# Mutating a minibinder against a Thermobifida fusca hemerythrin-like protein

A tryptophan marked one end of the largely helical site on the target, a hemerythrin-like domain-containing protein from Thermobifida fusca. The binder was a 66-residue minibinder. All structures and outcomes below were computed, and none was confirmed by experiment.

Target sequence: MSDNAKVRFGDKLVQVHNELRSWIRAIQEEIEEFLDERDKLDSGEKTVPTLAYQLRKNCLDFCHQLHGHHVTEDERFFPALEEQFPELRPQLERMRQEHTVVADLISRIRATVSEAGDGDAEKTKKELASLVALLEDHLDYEEKYIVEAMNNLPSTV

Starting binder: SNRDLIIILFYLFFFVFYIKQKKSNSGITFEEILEKFLEEFEDEFGDELSDEEIEELVEELEELFA

Co-folded model of the target and the binder:
């Protein structure tokens, strides 16, 4: 049965999700380290929190990649699933709606980190924590309902 | 269609590759990652996609991620 030896799309999706989870947690750690280091150096100085250039770019890269992942799901993955498994349509619609909420959070984070010269690390930390909470629930929901279905999509060698 | 499934596969492989590259070099650019990805994986997809189809996918990735 050569079909069983082919790429399992759902298993690959889980791999993408785990990489996203790892990446956002690493960004959270970077922000915490930045804020801790700033606090150690901040006696006697008026502070405006700023993000290091590389931390800012890492946040923006994550937001862009997450957005691209969700656009690809909305435009490619979900239509293929809906065609093959129409019973999943309610769950896919909920996932599309959740993508719009994520997009709103991403937009706020992008604005916060792009503020001229002074990206607010404390505000970024809070907005990112909100995104992490939403994303974990969202990714868990996707894995619960669509991984097996994606593993049953036709594939090529 | 078969093209839609190949696009899904191409994207999934690219996304994993992209994140791994960023983890090892946070300063790497999208263009550098894309170049490395194509060098490593173009043969894997080349039997299934023409050069023109690969170019079209690259344009989609550029629009989404660059």
């Amino acid at each position: 049965m050569s079909d069983n030896a082919k790429v399992r799309f759902g298993d690959k999706l889980v791999q993408v999700h785990n990489e996203l989870r790892s990446w956002i947690r690493a960004i959270q750690e970077e922000i915490e380290e930045f804020l801790d280091e700033r606090d150690k150096l901040d006696s006697g100085e008026k502070t405006v929190p700023t993000l290091a250039y590389q931390l800012r770019k890492n946040c923006l890269d994550f937001c862009h990649q997450l957005h691209g992942h969700h656009v690809t799901e909305d435009e490619r993955f979900f239509p293929a699933l809906e065609e093959q498994f129409p019973e999943l349509r309610p769950q896919l619609e909920r996932m599309r709606q959740e993508h719009t909420v994520v997009a709103d959070l991403i937009s706020r984070i992008r604005a916060t980190v792009s503020e001229a010269g002074d990206g607010d690390a404390e505000k970024t930390k809070k907005e990112l924590a909100s995104l992490v909470a939403l994303l974990e629930d969202h990714l868990d929901y996707e894995e619960k309902y669509i991984v097996e279905a994606m593993n049953n999509l036709p594939s090529t060698v | 269609s078969n093209r839609d499934l190949i696009i899904i596969l191409f994207y999934l492989f690219f996304f994993v590759f992209y994140i791994k590259q960023k983890k090892s070099n946070s300063g790497i650019t999208f263009e550098e990652i894309l170049e490395k990805f194509l060098e490593e994986f173009e043969d894997e997809f080349g039997d299934e996609l023409s050069d023109e189809e690969i170019e079209e996918l690259v344009e989609e990735l550029e629009e989404l991620f660059a």

The binder's first helix ran along the site, from target Phe9 and Phe77 to target Trp23, while its third helix reached target His64, Gln65 and Arg76. Every mutation was made in the binder, and each mutant was compared with its parent, the best design up to that point.

## Lys23His

Lys23, in the first helix, formed a salt bridge with target Glu19 and a hydrogen bond to Ser22. The prediction for Lys23His was greatly impaired binding. The mutant had no reliable placement on the target. Histidine is shorter than lysine and mostly neutral, so this parent may have depended on the charge pair.

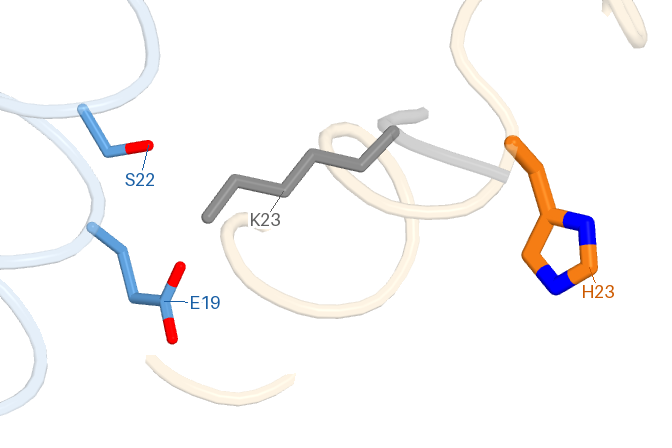
Lys23His overlaid on the parent near target Glu19 and Ser22, with the old side chain gray, the new one orange and target residues blue. Only one of the repeated predictions is pictured each time, with dashes for its possible hydrogen bonds; the text counts only contacts that most of the models share.

## Asn2Gln + Ile8Thr + Phe13Ile

In the first helix, Asn2 grazed target Thr156, Ile8 lay against target Phe9, Arg76 and Phe77, and Phe13 rested on target Lys12. If tested, this mutant should come out behind the parent. Gln2 gained a hydrogen bond to the backbone of target Ser155 and Ile13 still met Lys12, but Thr8 kept only Phe77. Thinner nonpolar packing at position 8 was a plausible cause, though it was not isolated.

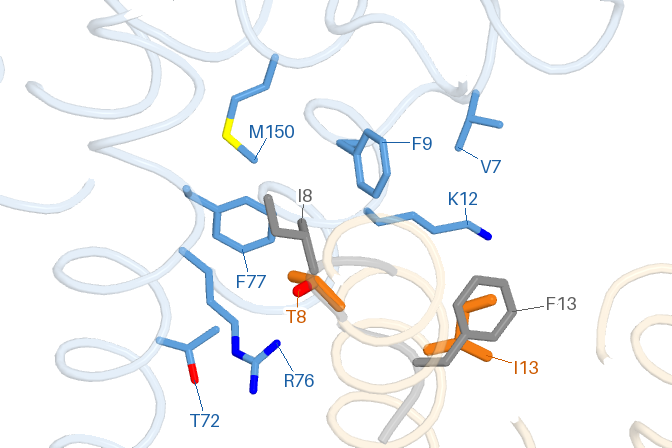
Ile8Thr and Phe13Ile near target Phe9, Lys12, Arg76 and Phe77.

## Ile6Lys

Ile6, early in the first helix, had no lasting contact with the target. Introducing lysine brought an improvement in predicted binding, and Lys6 was carried forward. It lay against target Val157, and binder Phe65 gained a backbone hydrogen bond to target Gln65, although some packing on target Leu20 and Trp23 disappeared. Lysine may have suited this peripheral spot because its stem can pack while its charge stays in water.

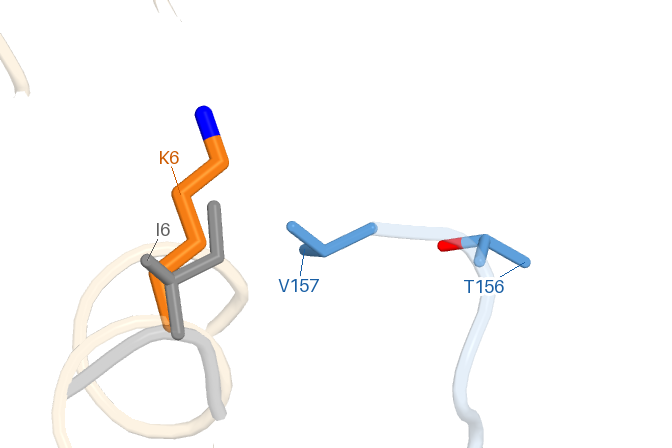
Ile6Lys beside target Thr156 and Val157.

## Lys6Glu + Ile19Arg + Glu48Asp

Lys6 and the loop residue Glu48 both touched target Val157, while Ile19 in the first helix leaned on target Glu19 and Trp23. The model returned severely impaired binding and no dependable bound arrangement. A long, charged arginine may have fitted poorly beside the tryptophan, but the charge reversal at position 6 or the shorter Asp48 could also have contributed.

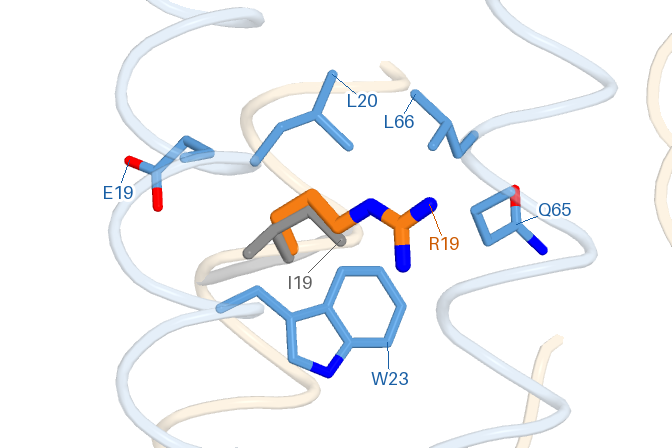
Ile19Arg overlaid on the parent near target Glu19, Leu20 and Trp23.

## Leu12Ile + Phe15Tyr + Leu64Asn

Leu12 nestled among target Phe9, Lys12, Leu13 and Phe77, and Phe15 among target Val16, Leu20, Gln65 and His69. In the third helix, Leu64 made a backbone hydrogen bond to target His64. In a test, this mutant would be expected to fall far behind the parent. It could not be docked with confidence. Earlier branching at position 12 or an added hydroxyl at 15 might have disturbed a close fit, and an effect of Asn64 could not be excluded.

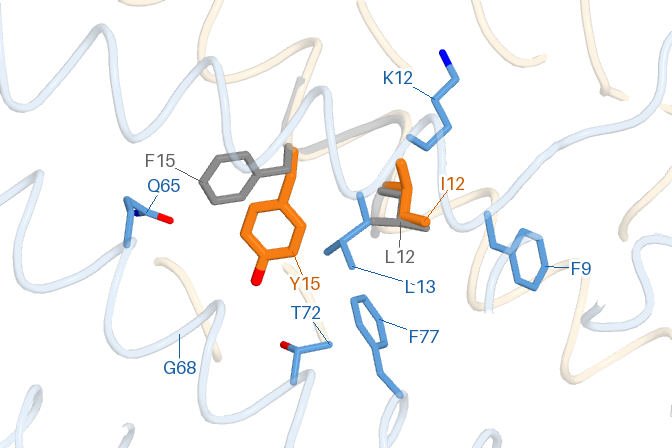
Leu12Ile and Phe15Tyr overlaid on the parent near target Phe9, Leu13, Gln65 and Phe77.

## Glu63Ile

Glu63 sat in the third helix without steadily touching the target. Introducing isoleucine produced essentially no shift in predicted binding, and the parent was kept. Ile63 also stayed clear of the target, which probably explained the indifference to its chemistry. A new hydrogen bond from binder Asn2 to target Thr156 brought no evident benefit.

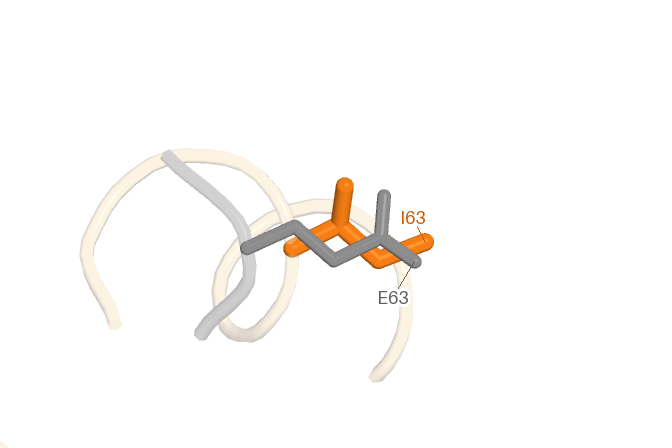
Glu63Ile, with no target residue close enough to draw.

## Ile7Asp + Ile8Tyr + Tyr11Leu

These first-helix residues shared one patch of the target: Ile7 touched Arg76, Ile8 touched Arg76 and Phe77, and Tyr11 touched Thr72. Modelled binding was heavily impaired, and no credible complex emerged. Aspartate might have paired with the arginine, but it is a poor helix former, and tyrosine may have crowded position 8. The three effects could not be separated.

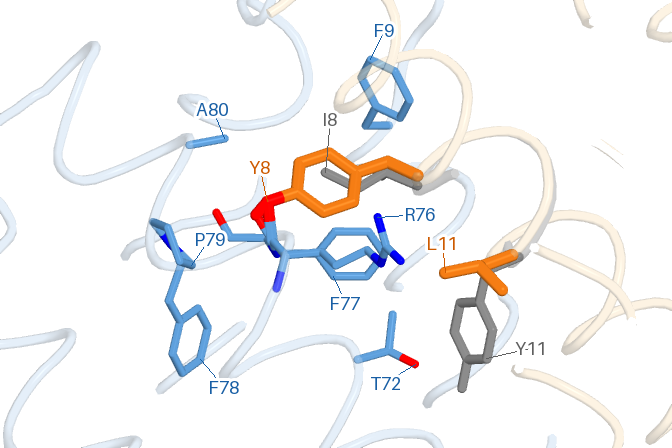
Ile8Tyr and Tyr11Leu near target Phe9, Thr72, Arg76 and Phe77.

## Tyr11Ser

Here Tyr11, which rested on target Thr72, was changed alone. Put to the test, the mutant should trail the parent. Ser11 touched target Phe77 instead, binder Phe15 moved from target Leu20 toward Gly68, and binder Lys22 gained a salt bridge with target Asp61. These adjustments apparently did not replace the broad surface of the aromatic ring.

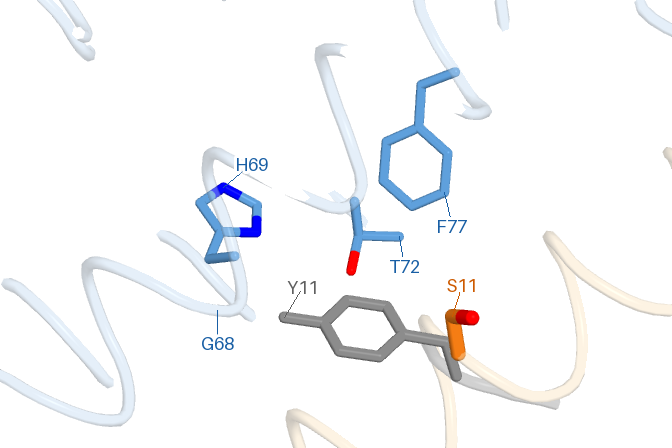
Tyr11Ser near target Gly68, His69, Thr72 and Phe77.

## Lys22Arg + Lys23His

Late in the first helix, Lys22 lay near the like charge of target Lys57, and Lys23 paired with target Glu19. Introducing both mutations gave a steep decline in predicted binding. The mutant's position on the target was uncertain. Arginine kept the positive charge at 22 while histidine presumably gave up the salt bridge, so the result echoed Lys23His alone and said little about Arg22.

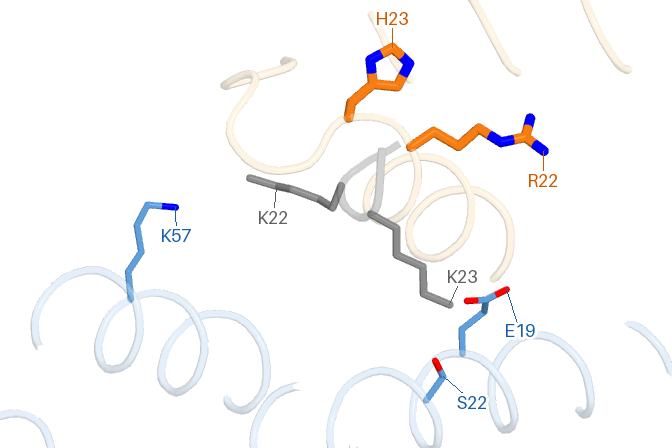
Lys22Arg and Lys23His overlaid on the parent near target Glu19, Ser22 and Lys57.

## Leu12Trp

Leu12 occupied the hollow lined by target Phe9, Lys12, Leu13 and Phe77. The calculation for Leu12Trp showed greatly impaired binding, with no trustworthy pose. As the only mutation, tryptophan accounted for the loss, most likely because its double ring was too large for the hollow.

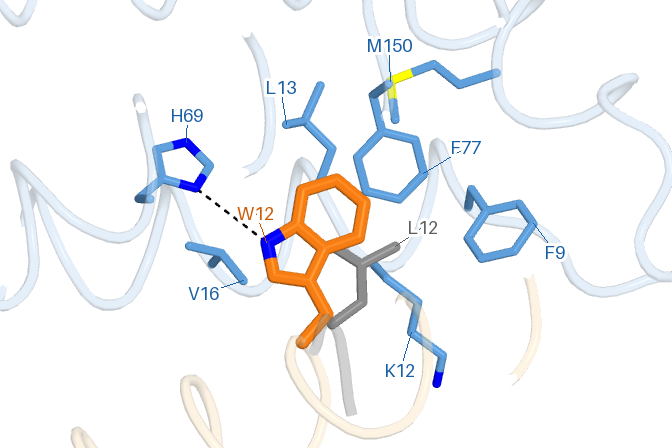
Leu12Trp among target Phe9, Lys12, Leu13 and Phe77.

## Leu12Phe + Phe13Trp + Ile19Val

Leu12 filled that same hollow, Phe13 touched target Val7 and Lys12, and Ile19 met target Glu19 and Trp23. If made, this mutant is predicted to finish far behind the parent. Phe12 kept all of leucine's partners and added target Val16 and Met150, but Trp13 only brushed Lys12, and Val19 retained only Trp23. Either crowding at 12 or weaker packing at the other two positions could have outweighed the added contacts.

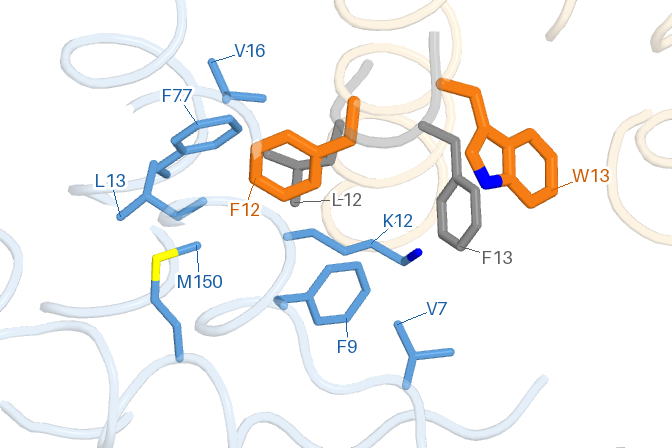
Leu12Phe and Phe13Trp near target Val7, Phe9, Lys12, Phe77 and Met150.

## Phe15Glu + Lys23His

Phe15 lay against target Val16, Leu20, Gln65 and His69, and Lys23 held its salt bridge to target Glu19. Introducing the pair improved predicted binding, and both mutations were carried forward. Glu15 hydrogen-bonded to target His69 and Thr72, His23 settled against target Trp23, and binder Lys20 took over the salt bridge to Glu19. Since His23 had fared badly before, the new hydrogen bonds probably supplied an anchor that made it acceptable.

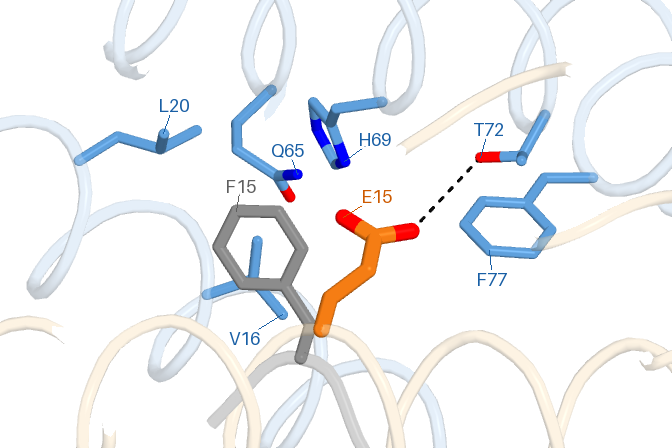
Phe15Glu near target Val16, Leu20, His69 and Thr72.

## Leu12Trp in the Glu15 parent

In the new parent, Leu12 still touched target Phe9, Lys12, Leu13 and Phe77. The model reported sharply impaired binding for Leu12Trp. Trp12 left those partners for target Val16 and His69, and binder Leu5, Ile7 and Tyr11 all lost contacts. The ring appeared unable to fit the hollow, upsetting the helix's register instead.

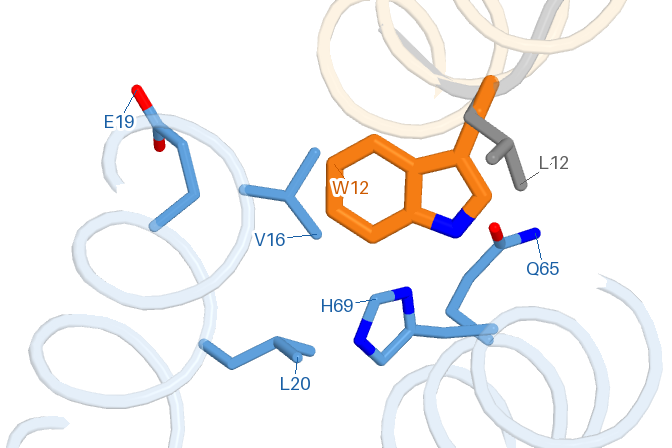
Leu12Trp near target Val16, Leu20 and His69, with the parent overlaid on the mutant's pose.

## Ile19Tyr

Ile19 was tucked against target Glu19, Leu20 and Trp23. Tested against the parent, this mutant would be expected to lag far behind. No convincing complex was found. The space beside the tryptophan seemed to suit a compact aliphatic group better than a long, rigid ring with a polar tip.

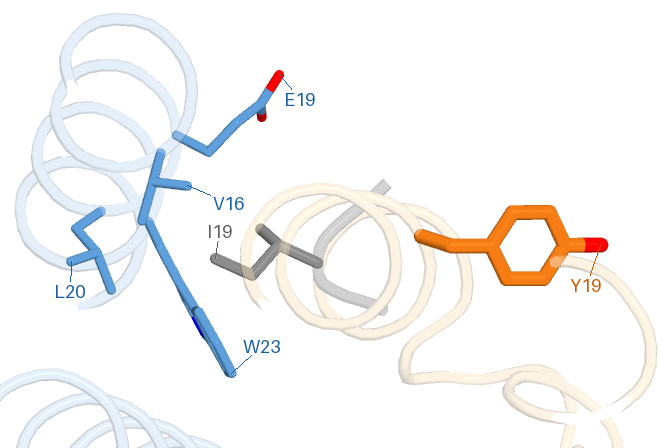
Ile19Tyr overlaid on the parent near target Glu19, Leu20 and Trp23.

## Ile8Glu + Leu12Lys

Ile8 and Leu12, one helical turn apart, both covered target Phe9 and Phe77, and Ile8 also reached Arg76. Introducing the two charges caused a large decline in predicted binding and left the pose unresolved. Burying charged groups against aromatic rings probably cost more than any pairing with target Arg76 could repay.

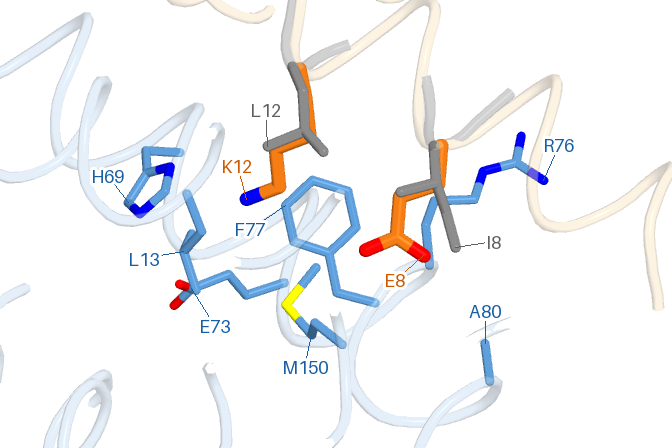
Ile8Glu and Leu12Lys overlaid on the parent near target Leu13, Arg76 and Phe77.

## Glu15Phe

Glu15 touched target Val16 and hydrogen-bonded to target His69 and Thr72; this mutation restored the starting residue while keeping His23. Computed binding was greatly impaired, and the binder had no well-supported placement. The reversion isolated Glu15 as important in this parent, presumably through hydrogen bonds that phenylalanine cannot make.

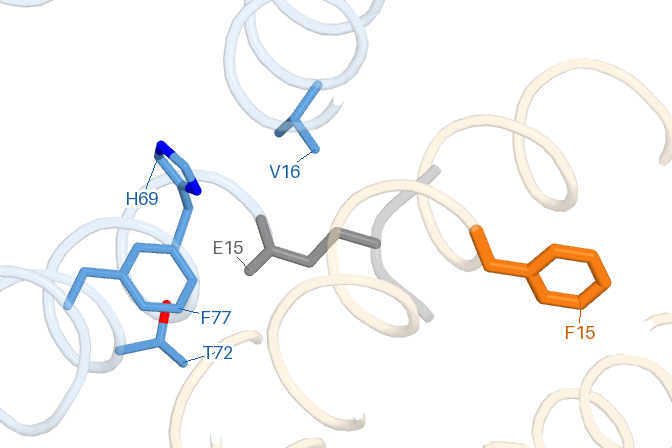
Glu15Phe overlaid on the parent near target Val16, His69, Thr72 and Phe77.

## Ile7Lys + Leu9Gly + Leu12Pro

Ile7 rested on target Arg76, Leu9 on target Val7 and Phe9, and Leu12 in its hollow. In an experiment, this mutant should come out far behind the parent. The pose shifted, Lys7 and Gly9 made no stable contact, and Pro12 kept only target Phe9 and Lys12. Binder Leu5 also lost target Phe9, Leu153 and Pro154. Glycine and proline both destabilize helices and may have loosened this whole stretch.

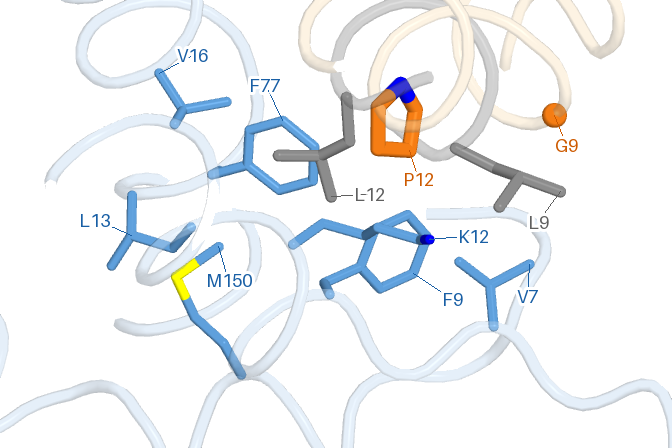
Leu12Pro and Leu9Gly near target Val7, Phe9, Lys12 and Phe77.

## Val16Ala

Binder Val16, midway along the first helix, faced target Gln15 and Val16. Introducing alanine improved predicted binding, and it was carried forward. Ala16 touched target Lys12, binder His23 gained a hydrogen bond to target Glu19, and the backbone of binder Ser26 bonded to target Lys57, although binder Lys20 lost its salt bridge. The small, helix-favoring residue may have let the helix seat more comfortably.

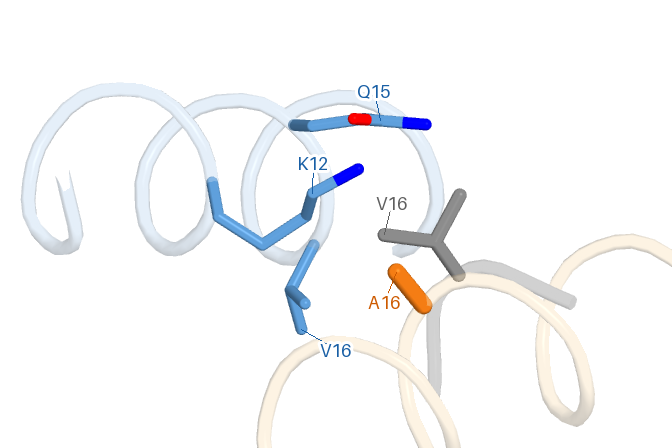
Val16Ala near target Lys12, Gln15 and Val16.

## Lys20Arg + Ile28Phe + Ala66Asn

Lys20, in the first helix, leaned on target Glu19. Ile28, in a loop, had no regular target partner, and the terminal Ala66 made a backbone hydrogen bond to target His64. The model indicated improved binding, and all three mutations were kept. Arg20 restored the salt bridge to Glu19, Phe28 stayed off the target, and Asn66 only grazed His64. The salt bridge was the likeliest explanation, though no mutant isolated it.

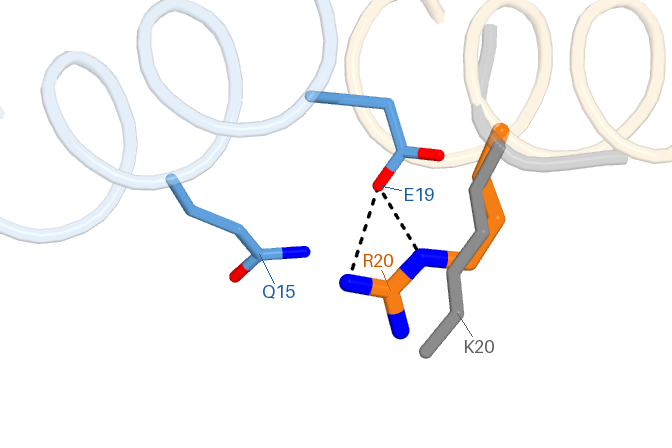
Lys20Arg beside target Gln15 and Glu19.

## What the target wants from a binder

The best design carried Ile6Lys + Phe15Glu + Val16Ala + Lys20Arg + Lys23His + Ile28Phe + Ala66Asn. It was predicted to bind far better than the start, with a confidently modelled interface.

Best design: SNRDLKIILFYLFFEAFYIRQKHSNSGFTFEEILEKFLEEFEDEFGDELSDEEIEELVEELEELFN

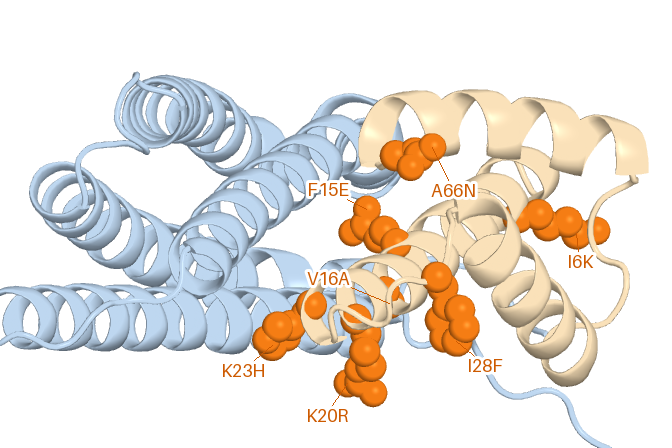
The final complex, with the target pale blue, the binder pale orange and side chains that differ from the start as orange spheres.

The predictions favored an intact first helix presenting aliphatic side chains to target Phe9 and Phe77, with Leu12 central and Ile8 and Leu9 alongside. Tyr11 was preferred to serine by target Thr72, and Ile19 to tyrosine by target Trp23. Lysine suited the peripheral position 6, and alanine suited position 16.

The favored polar anchor was Glu15, bonded to target His69 and Thr72. Arg20 and His23 engaged target Glu19, but His23 was favored only together with Glu15. In the third helix, binder Glu60 paired with target Arg76, and Leu64 and Phe65 added packing and backbone hydrogen bonds around target His64 and Gln65, though none of the three was probed alone.

The predictions argued most directly against bulky rings at binder positions 12 and 19. Combined mutants also suggested avoiding charges at 8 and 12, and glycine or proline within the binding helix.